User: I want to understand the surface of this target that the nanobody binder covers, and what makes a binder better there. The target is 4a-hydroxytetrahydrobiopterin dehydratase from Aliicoccus persicus, possibly one domain of it, and these are the starting sequences.
Target: MSVMEQVKKLEDKDWVLKNDDLIVKKFTFENHLDGANFAKKVSVYAEAVIHHPEIRIGYKEVTVGWRTYSEDGLTEKDVAGAKATDRLFKVMF
Starting binder: QVQLVESGGGLVQVGGSLRLSCVVSGSTFSGYAVGWYRQAPGKRREMVADILPDGRTYYAGSVKGRFTISRDNAKKTSYLQMNNVKPEDTGVYYCRLFPFDDYWGQGTQVTVSS
What does that surface look like?

Expert: It is a mixed surface. Target strands supply Asp21, Leu22, Val24, Glu54, Ile55, Arg56, Thr63, Val64 and Gly65; loops add Asn19, Arg67, Tyr69, Ser70, Glu71 and Asp72. So greasy patches sit among charges of both signs. Structures and binding changes alike come from a computational model that scores predicted interfaces, not from measurements. Binder residues are numbered sequentially along the chain.

User: The first step makes two mutations in the binder's CDR2, Asp50Phe and Pro53His. How does the pair do?

Expert: It is inferior by the score, so the starting design remains the best design so far. Asp50Phe swaps a negative charge for a large aromatic ring, and Pro53His brings in a polar ring. Neither the start nor the variant has a dependable predicted placement on the target, so contacts can't explain the result.

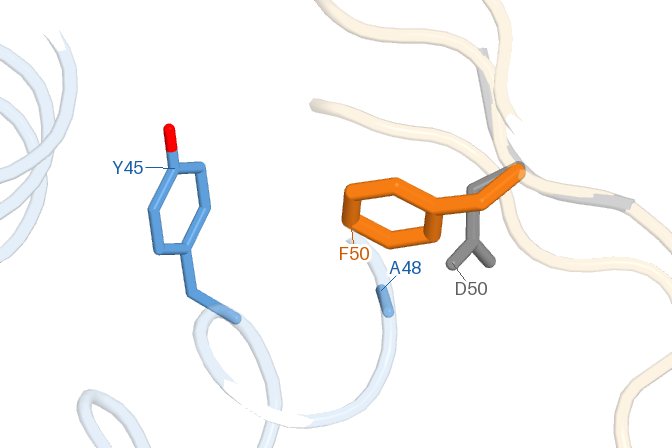
Binder mutation Asp50Phe near target Tyr45 and Ala48, with the old side chain gray, the new one orange and the target blue; the old binder is laid onto the new pose. Only one of the repeated predictions is pictured each time, with dashes for its possible hydrogen bonds; the description keeps to bonds found in a majority of the models.

User: Next, from the same starting design, come Tyr58Asn in CDR2 and Phe98Lys in CDR3. What happens?

Expert: By the score this double mutant is inferior too, and it is dropped. Both mutations replace an aromatic ring with something polar, and Lys98 adds a positive charge. The placement is still undependable before and after, so neither change can be singled out.

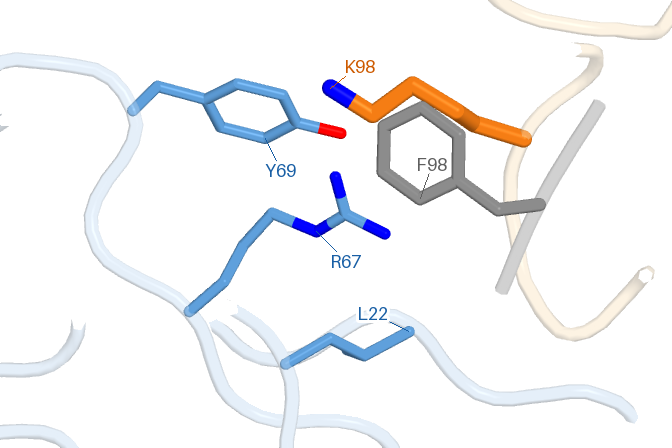
Binder mutation Phe98Lys, with target Leu22, Arg67 and Tyr69.

User: What about Pro53Gly alone, again on the starting design?

Expert: This one is superior by the score and becomes the best design so far. The model now places the binder with confidence, yet Gly53 itself has no lasting contact with the target. Glycine is more flexible than proline, so the benefit may come through the shape of the loop; the contacts don't settle it.

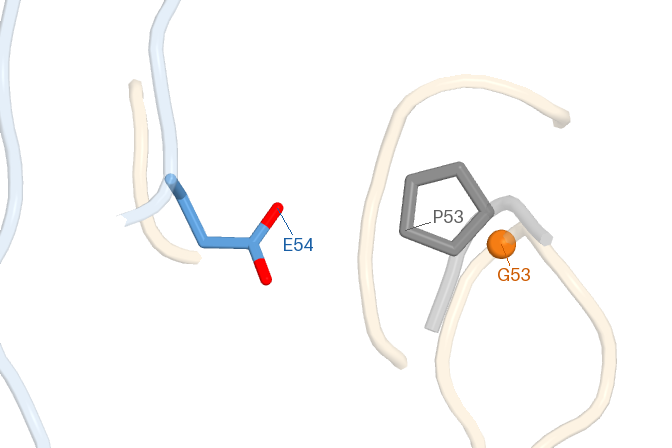
Binder mutation Pro53Gly, with target Glu54 the nearest residue drawn.

User: With Gly53 kept, the next step combines Tyr58Asn in CDR2 with Pro99Arg in CDR3. Where does that land?

Expert: Far inferior by the score, so it is not kept. Before the change, Tyr58 lies against target Tyr69 and Ser70, while Pro99 touches Leu22 and Glu54. Afterwards neither new residue has a trustworthy position. Losing the Tyr58 ring is a plausible cause, but this pair can't separate it from Pro99Arg.

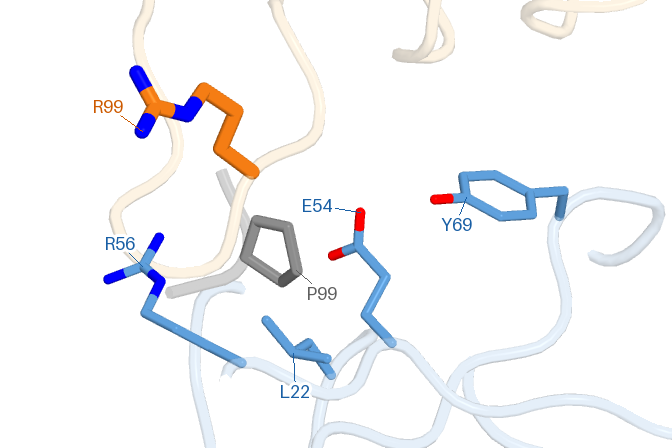
Binder mutation Pro99Arg, with target Leu22, Glu54, Arg56 and Tyr69.

User: Then Tyr58Asn is tried by itself on the Gly53 design. What does it show?

Expert: On its own, the mutation is far inferior by the score, and Tyr58 stays. This isolates the position: in this background, giving up the tyrosine is damaging without any help from residue 99. Asparagine is smaller and has no ring, so it probably covers Tyr69 and Ser70 less well.

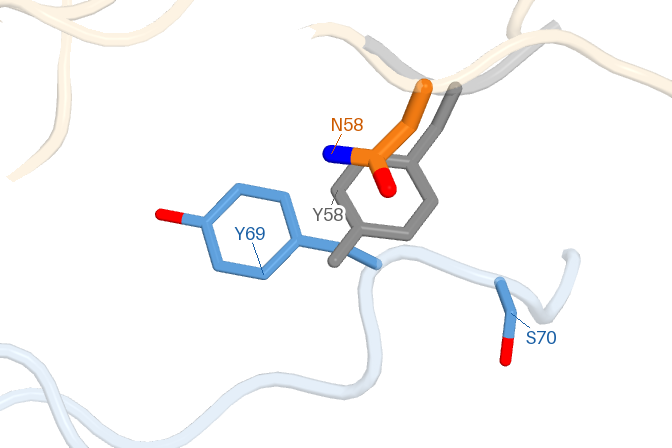
Binder mutation Tyr58Asn, with target Tyr69 and Ser70.

User: Still on the Gly53 design, CDR3 now takes Pro99Trp and Asp102Asn together. How do they fare?

Expert: The pair is superior by the score and is carried forward. Trp99 gives up Leu22 but hydrogen-bonds Glu54, lies against Glu54 and Arg56, and adds a backbone hydrogen bond to Arg67. Residue 102 moves from target Lys18 to Asn19. The whole pose shifts: the salt bridge from Asp50 to Arg67 disappears, while Phe100 gains contact with Val24. The broad tryptophan probably helps, though the two mutations are not separated.

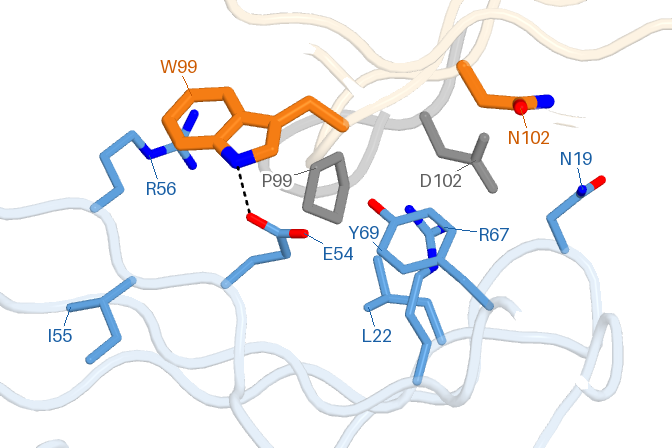
Binder mutations Pro99Trp and Asp102Asn, with target Asn19, Leu22, Glu54, Ile55, Arg56, Arg67 and Tyr69.

User: From that design, three mutations come at once: Tyr58Met, Trp99Tyr and Phe100Arg. What is the verdict?

Expert: Far inferior by the score, and all three are discarded. Phe100 had been filling a patch made of Val24, Glu54, Ile55, Arg56, Thr63, Val64 and Gly65. Placing a charged arginine there likely costs greasy contact, and it sits near Arg56, which has the same charge. Tyr58 and Trp99 change too, so the blame is shared.

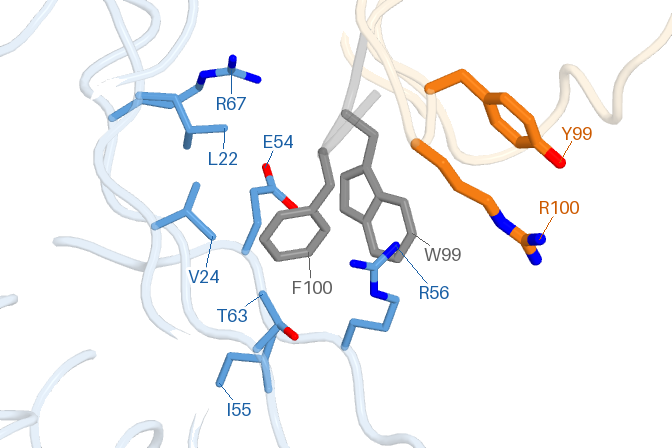
Binder mutations Trp99Tyr and Phe100Arg laid onto the earlier design's pose, with target Leu22, Val24, Glu54, Ile55, Arg56, Thr63 and Arg67.

User: Now Tyr58Asn and Trp99Arg, on the design with Gly53, Trp99 and Asn102?

Expert: This double mutant is far inferior by the score, and the best design so far is unchanged. It gives up the Tyr58 ring against Tyr69 and Ser70 as well as Trp99's contacts with Glu54 and Arg56. The loss of Tyr58 matches the earlier single mutation, but what Arg99 does here remains unclear.

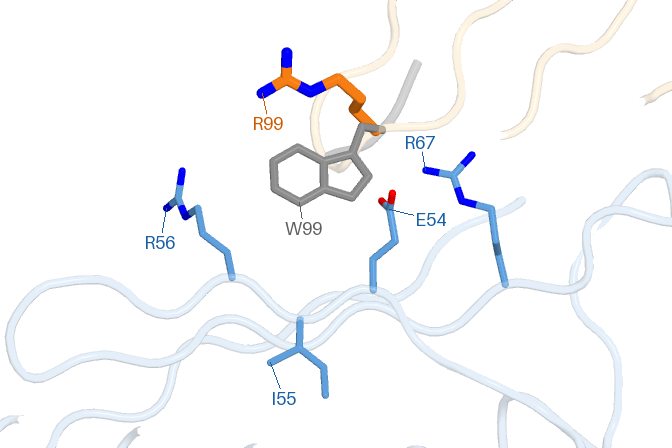
Binder mutation Trp99Arg, with target Glu54, Ile55, Arg56 and Arg67.

User: The next step keeps Tyr58 and makes Gly53Pro, Trp99Arg and Asn102Thr. What does the model say?

Expert: The triple mutant is superior by the score and becomes the best design so far. The gain is not obvious from residue 99: Arg99 loses the Glu54 contacts and comes near the like-charged Arg56, keeping only its backbone hydrogen bond to Arg67. Thr102, however, now hydrogen-bonds Asn19, and Met47 gains a backbone hydrogen bond to Asp72. Those may outweigh the loss. Pro53, restored here, still has no lasting contact.

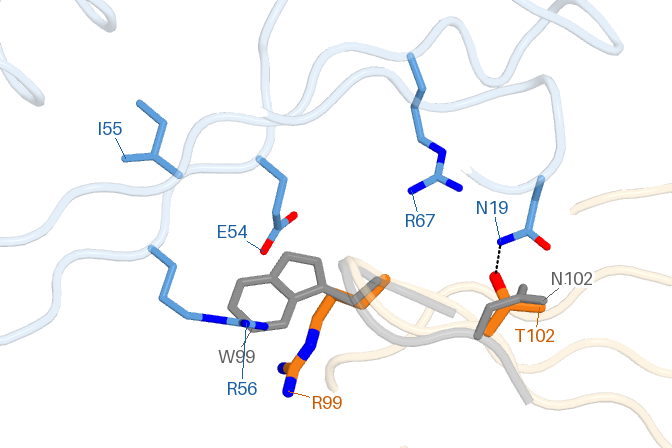
Binder mutations Trp99Arg and Asn102Thr, with target Asn19, Glu54, Ile55, Arg56 and Arg67.

User: On this Pro53, Arg99, Thr102 design, what do Tyr58Trp and Arg96Ile do?

Expert: Together they are far inferior by the score, so both are rejected. Arg96 forms a salt bridge with target Asp21, despite lying close to the positive Arg67. Isoleucine has no charge to offer Asp21, which may explain part of the loss. Trp58 keeps an aromatic ring but is bulkier than tyrosine, and its own effect is not isolated.

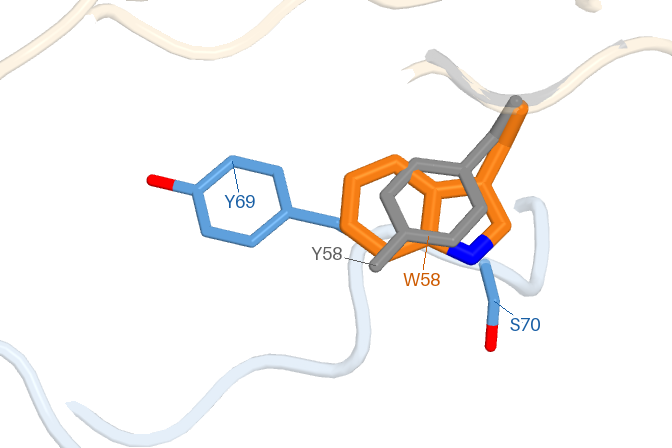
Binder mutation Tyr58Trp laid onto the earlier design's pose, with target Tyr69 and Ser70.

User: Suppose the same design takes Val34Met in CDR1, plus Arg56Glu and Tyr58Asn in CDR2?

Expert: The outcome is far inferior by the score, and nothing is carried forward. Binder residues 34 and 56 have no lasting target contact beforehand, whereas Tyr58 covers Tyr69 and Ser70. Losing that ring is the likeliest visible cause, but the other two mutations could contribute.

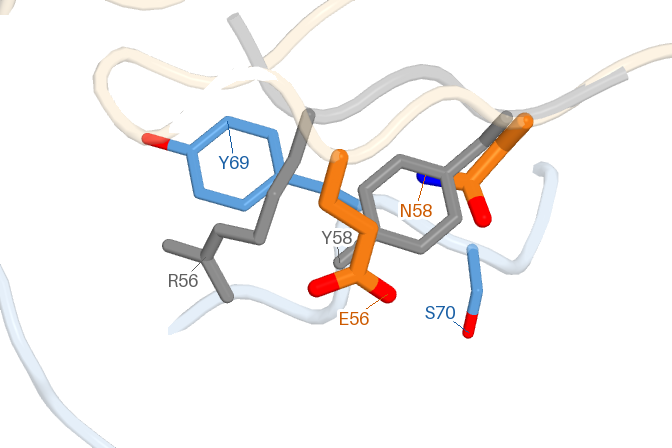
Binder mutations Arg56Glu and Tyr58Asn, with target Tyr69 and Ser70.

User: And Arg56Glu alone?

Expert: It is inferior by the score, though not by the wide margin of the triple mutant, and Arg56 stays. The mutation reverses a charge, yet residue 56 has no lasting contact with the target before or after. The contacts therefore don't explain the drop.

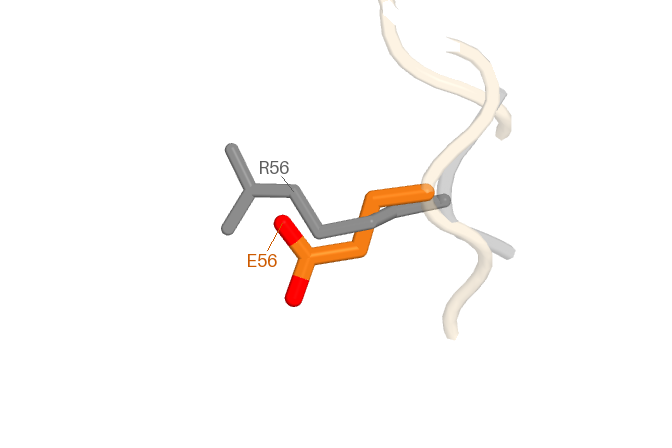
Binder mutation Arg56Glu, with no target residue close enough to be drawn.

User: Next are Asp50Phe and Phe100Asn, on the same design. What is the result?

Expert: The score puts this pair far inferior, and it is dropped. Asp50 makes only a marginal contact with Tyr69, but Phe100 reaches across the patch from Val24 to Gly65. Small, polar asparagine probably fills that patch poorly. Phe50 may also do harm, since the two are not tested apart.

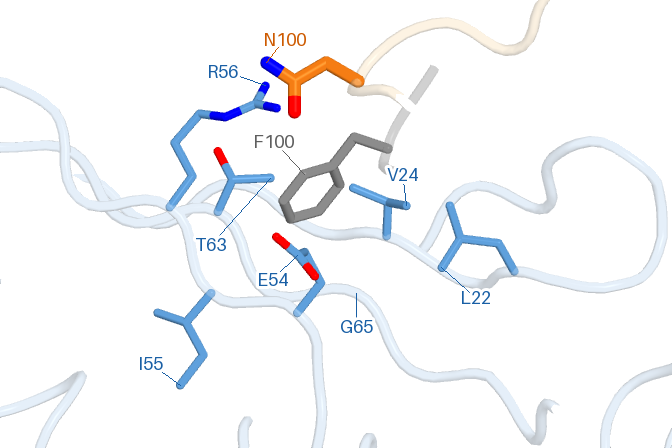
Binder mutation Phe100Asn laid onto the earlier design's pose, with target Leu22, Val24, Glu54, Ile55, Arg56, Thr63 and Gly65.

User: What if CDR3 takes Phe98Tyr, Arg99Glu and Phe100Val together?

Expert: That set is far inferior by the score, leaving the best design so far in place. Phe98 had been lying against Arg67 and Tyr69, and Phe100 filling its broad patch. Valine is greasy but smaller than phenylalanine, so it may leave that patch underfilled. Glu99 would remove the like-charge clash with Arg56, yet the set as a whole still fails to hold a dependable pose.

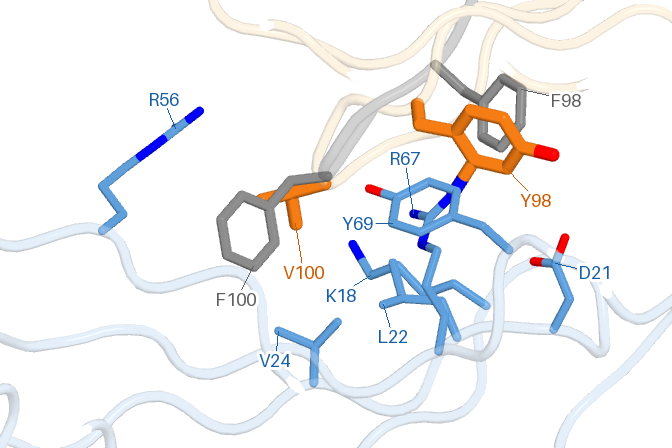
Binder mutations Phe98Tyr and Phe100Val, with target Lys18, Asp21, Leu22, Val24, Arg56, Arg67 and Tyr69.

User: Then Leu52Ile, Arg96Asp and Thr102Asn, still on the same design?

Expert: Far inferior by the score once more, and none is kept. Arg96Asp puts a negative charge where the salt bridge to Asp21 was, so repulsion is a likely factor. Leu52 also had contact with Tyr69, and Thr102 a hydrogen bond to Asn19; their shares can't be separated.

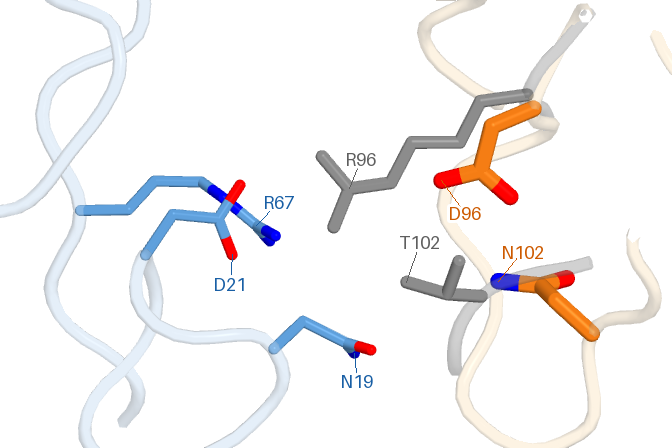
Binder mutations Arg96Asp and Thr102Asn laid onto the earlier design's pose, with target Asn19, Asp21 and Arg67.

User: Now CDR2 takes Asp54Ser, Arg56Glu and Tyr58Asn on that design. How does it compare?

Expert: It is superior by the score, and all three mutations are carried forward. Asn58 this time keeps contact with Tyr69 and Ser70, and Asp50 settles more firmly against Tyr69. Residues 54 and 56 still lack lasting contact. Asn58 and Glu56 also appear in the failed set with Met34, so the company they keep matters; whether Ser54 helps or Met34 hurts is unresolved.

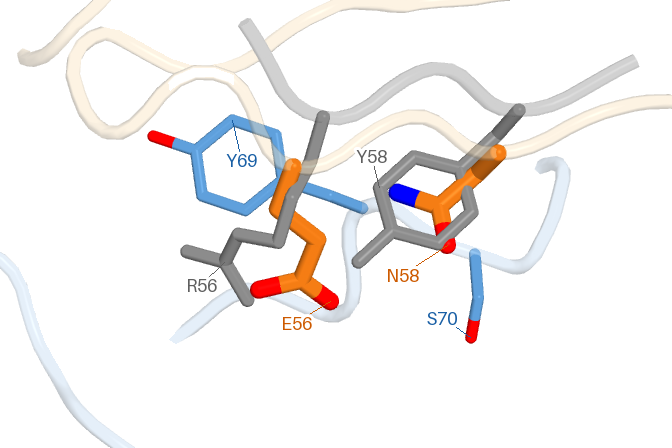
Binder mutations Arg56Glu and Tyr58Asn, with target Tyr69 and Ser70.

User: Which design is the best overall, and how does it compare with the start?

Expert: It is this last one, far superior to the start by the score, with a confidently predicted interface. It differs from the start by Asp54Ser, Arg56Glu, Tyr58Asn, Pro99Arg and Asp102Thr.
Final binder: QVQLVESGGGLVQVGGSLRLSCVVSGSTFSGYAVGWYRQAPGKRREMVADILPSGETNYAGSVKGRFTISRDNAKKTSYLQMNNVKPEDTGVYYCRLFRFDTYWGQGTQVTVSS

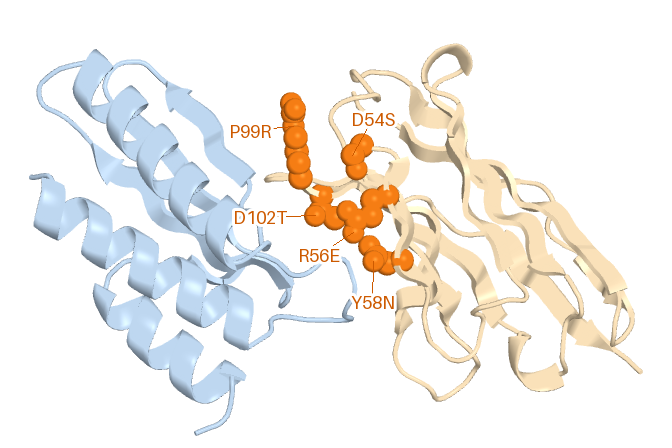
The whole final complex, target pale blue and binder pale orange, with the side chains that differ from the start as orange spheres.

User: So what does this target want from a binder?

Expert: The predictions favor a large aromatic at position 100, where phenylalanine fills the patch from Val24 to Gly65; arginine, asparagine and valine all appear in failed sets. They favor phenylalanine at 98 against Arg67 and Tyr69, and a positive charge at 96 to pair with Asp21. At 102, threonine can hydrogen-bond Asn19.

Tyr69 is the hub for CDR2, touched by Asp50, Leu52 and residue 58, with Ala33 from CDR1 beside them. At 58, tyrosine is the safer choice; asparagine succeeds only alongside Ser54 and Glu56. Met47 adds a backbone hydrogen bond to Asp72.

Position 99 is less settled: tryptophan and arginine each appear in improved designs, and Arg99 still sits near like-charged Arg56. What the predictions advise against is shrinking or charging residue 100, losing the positive charge at 96, and changing 58 in isolation. Most of these lessons rest on mutations made together, so they are leads to test one at a time.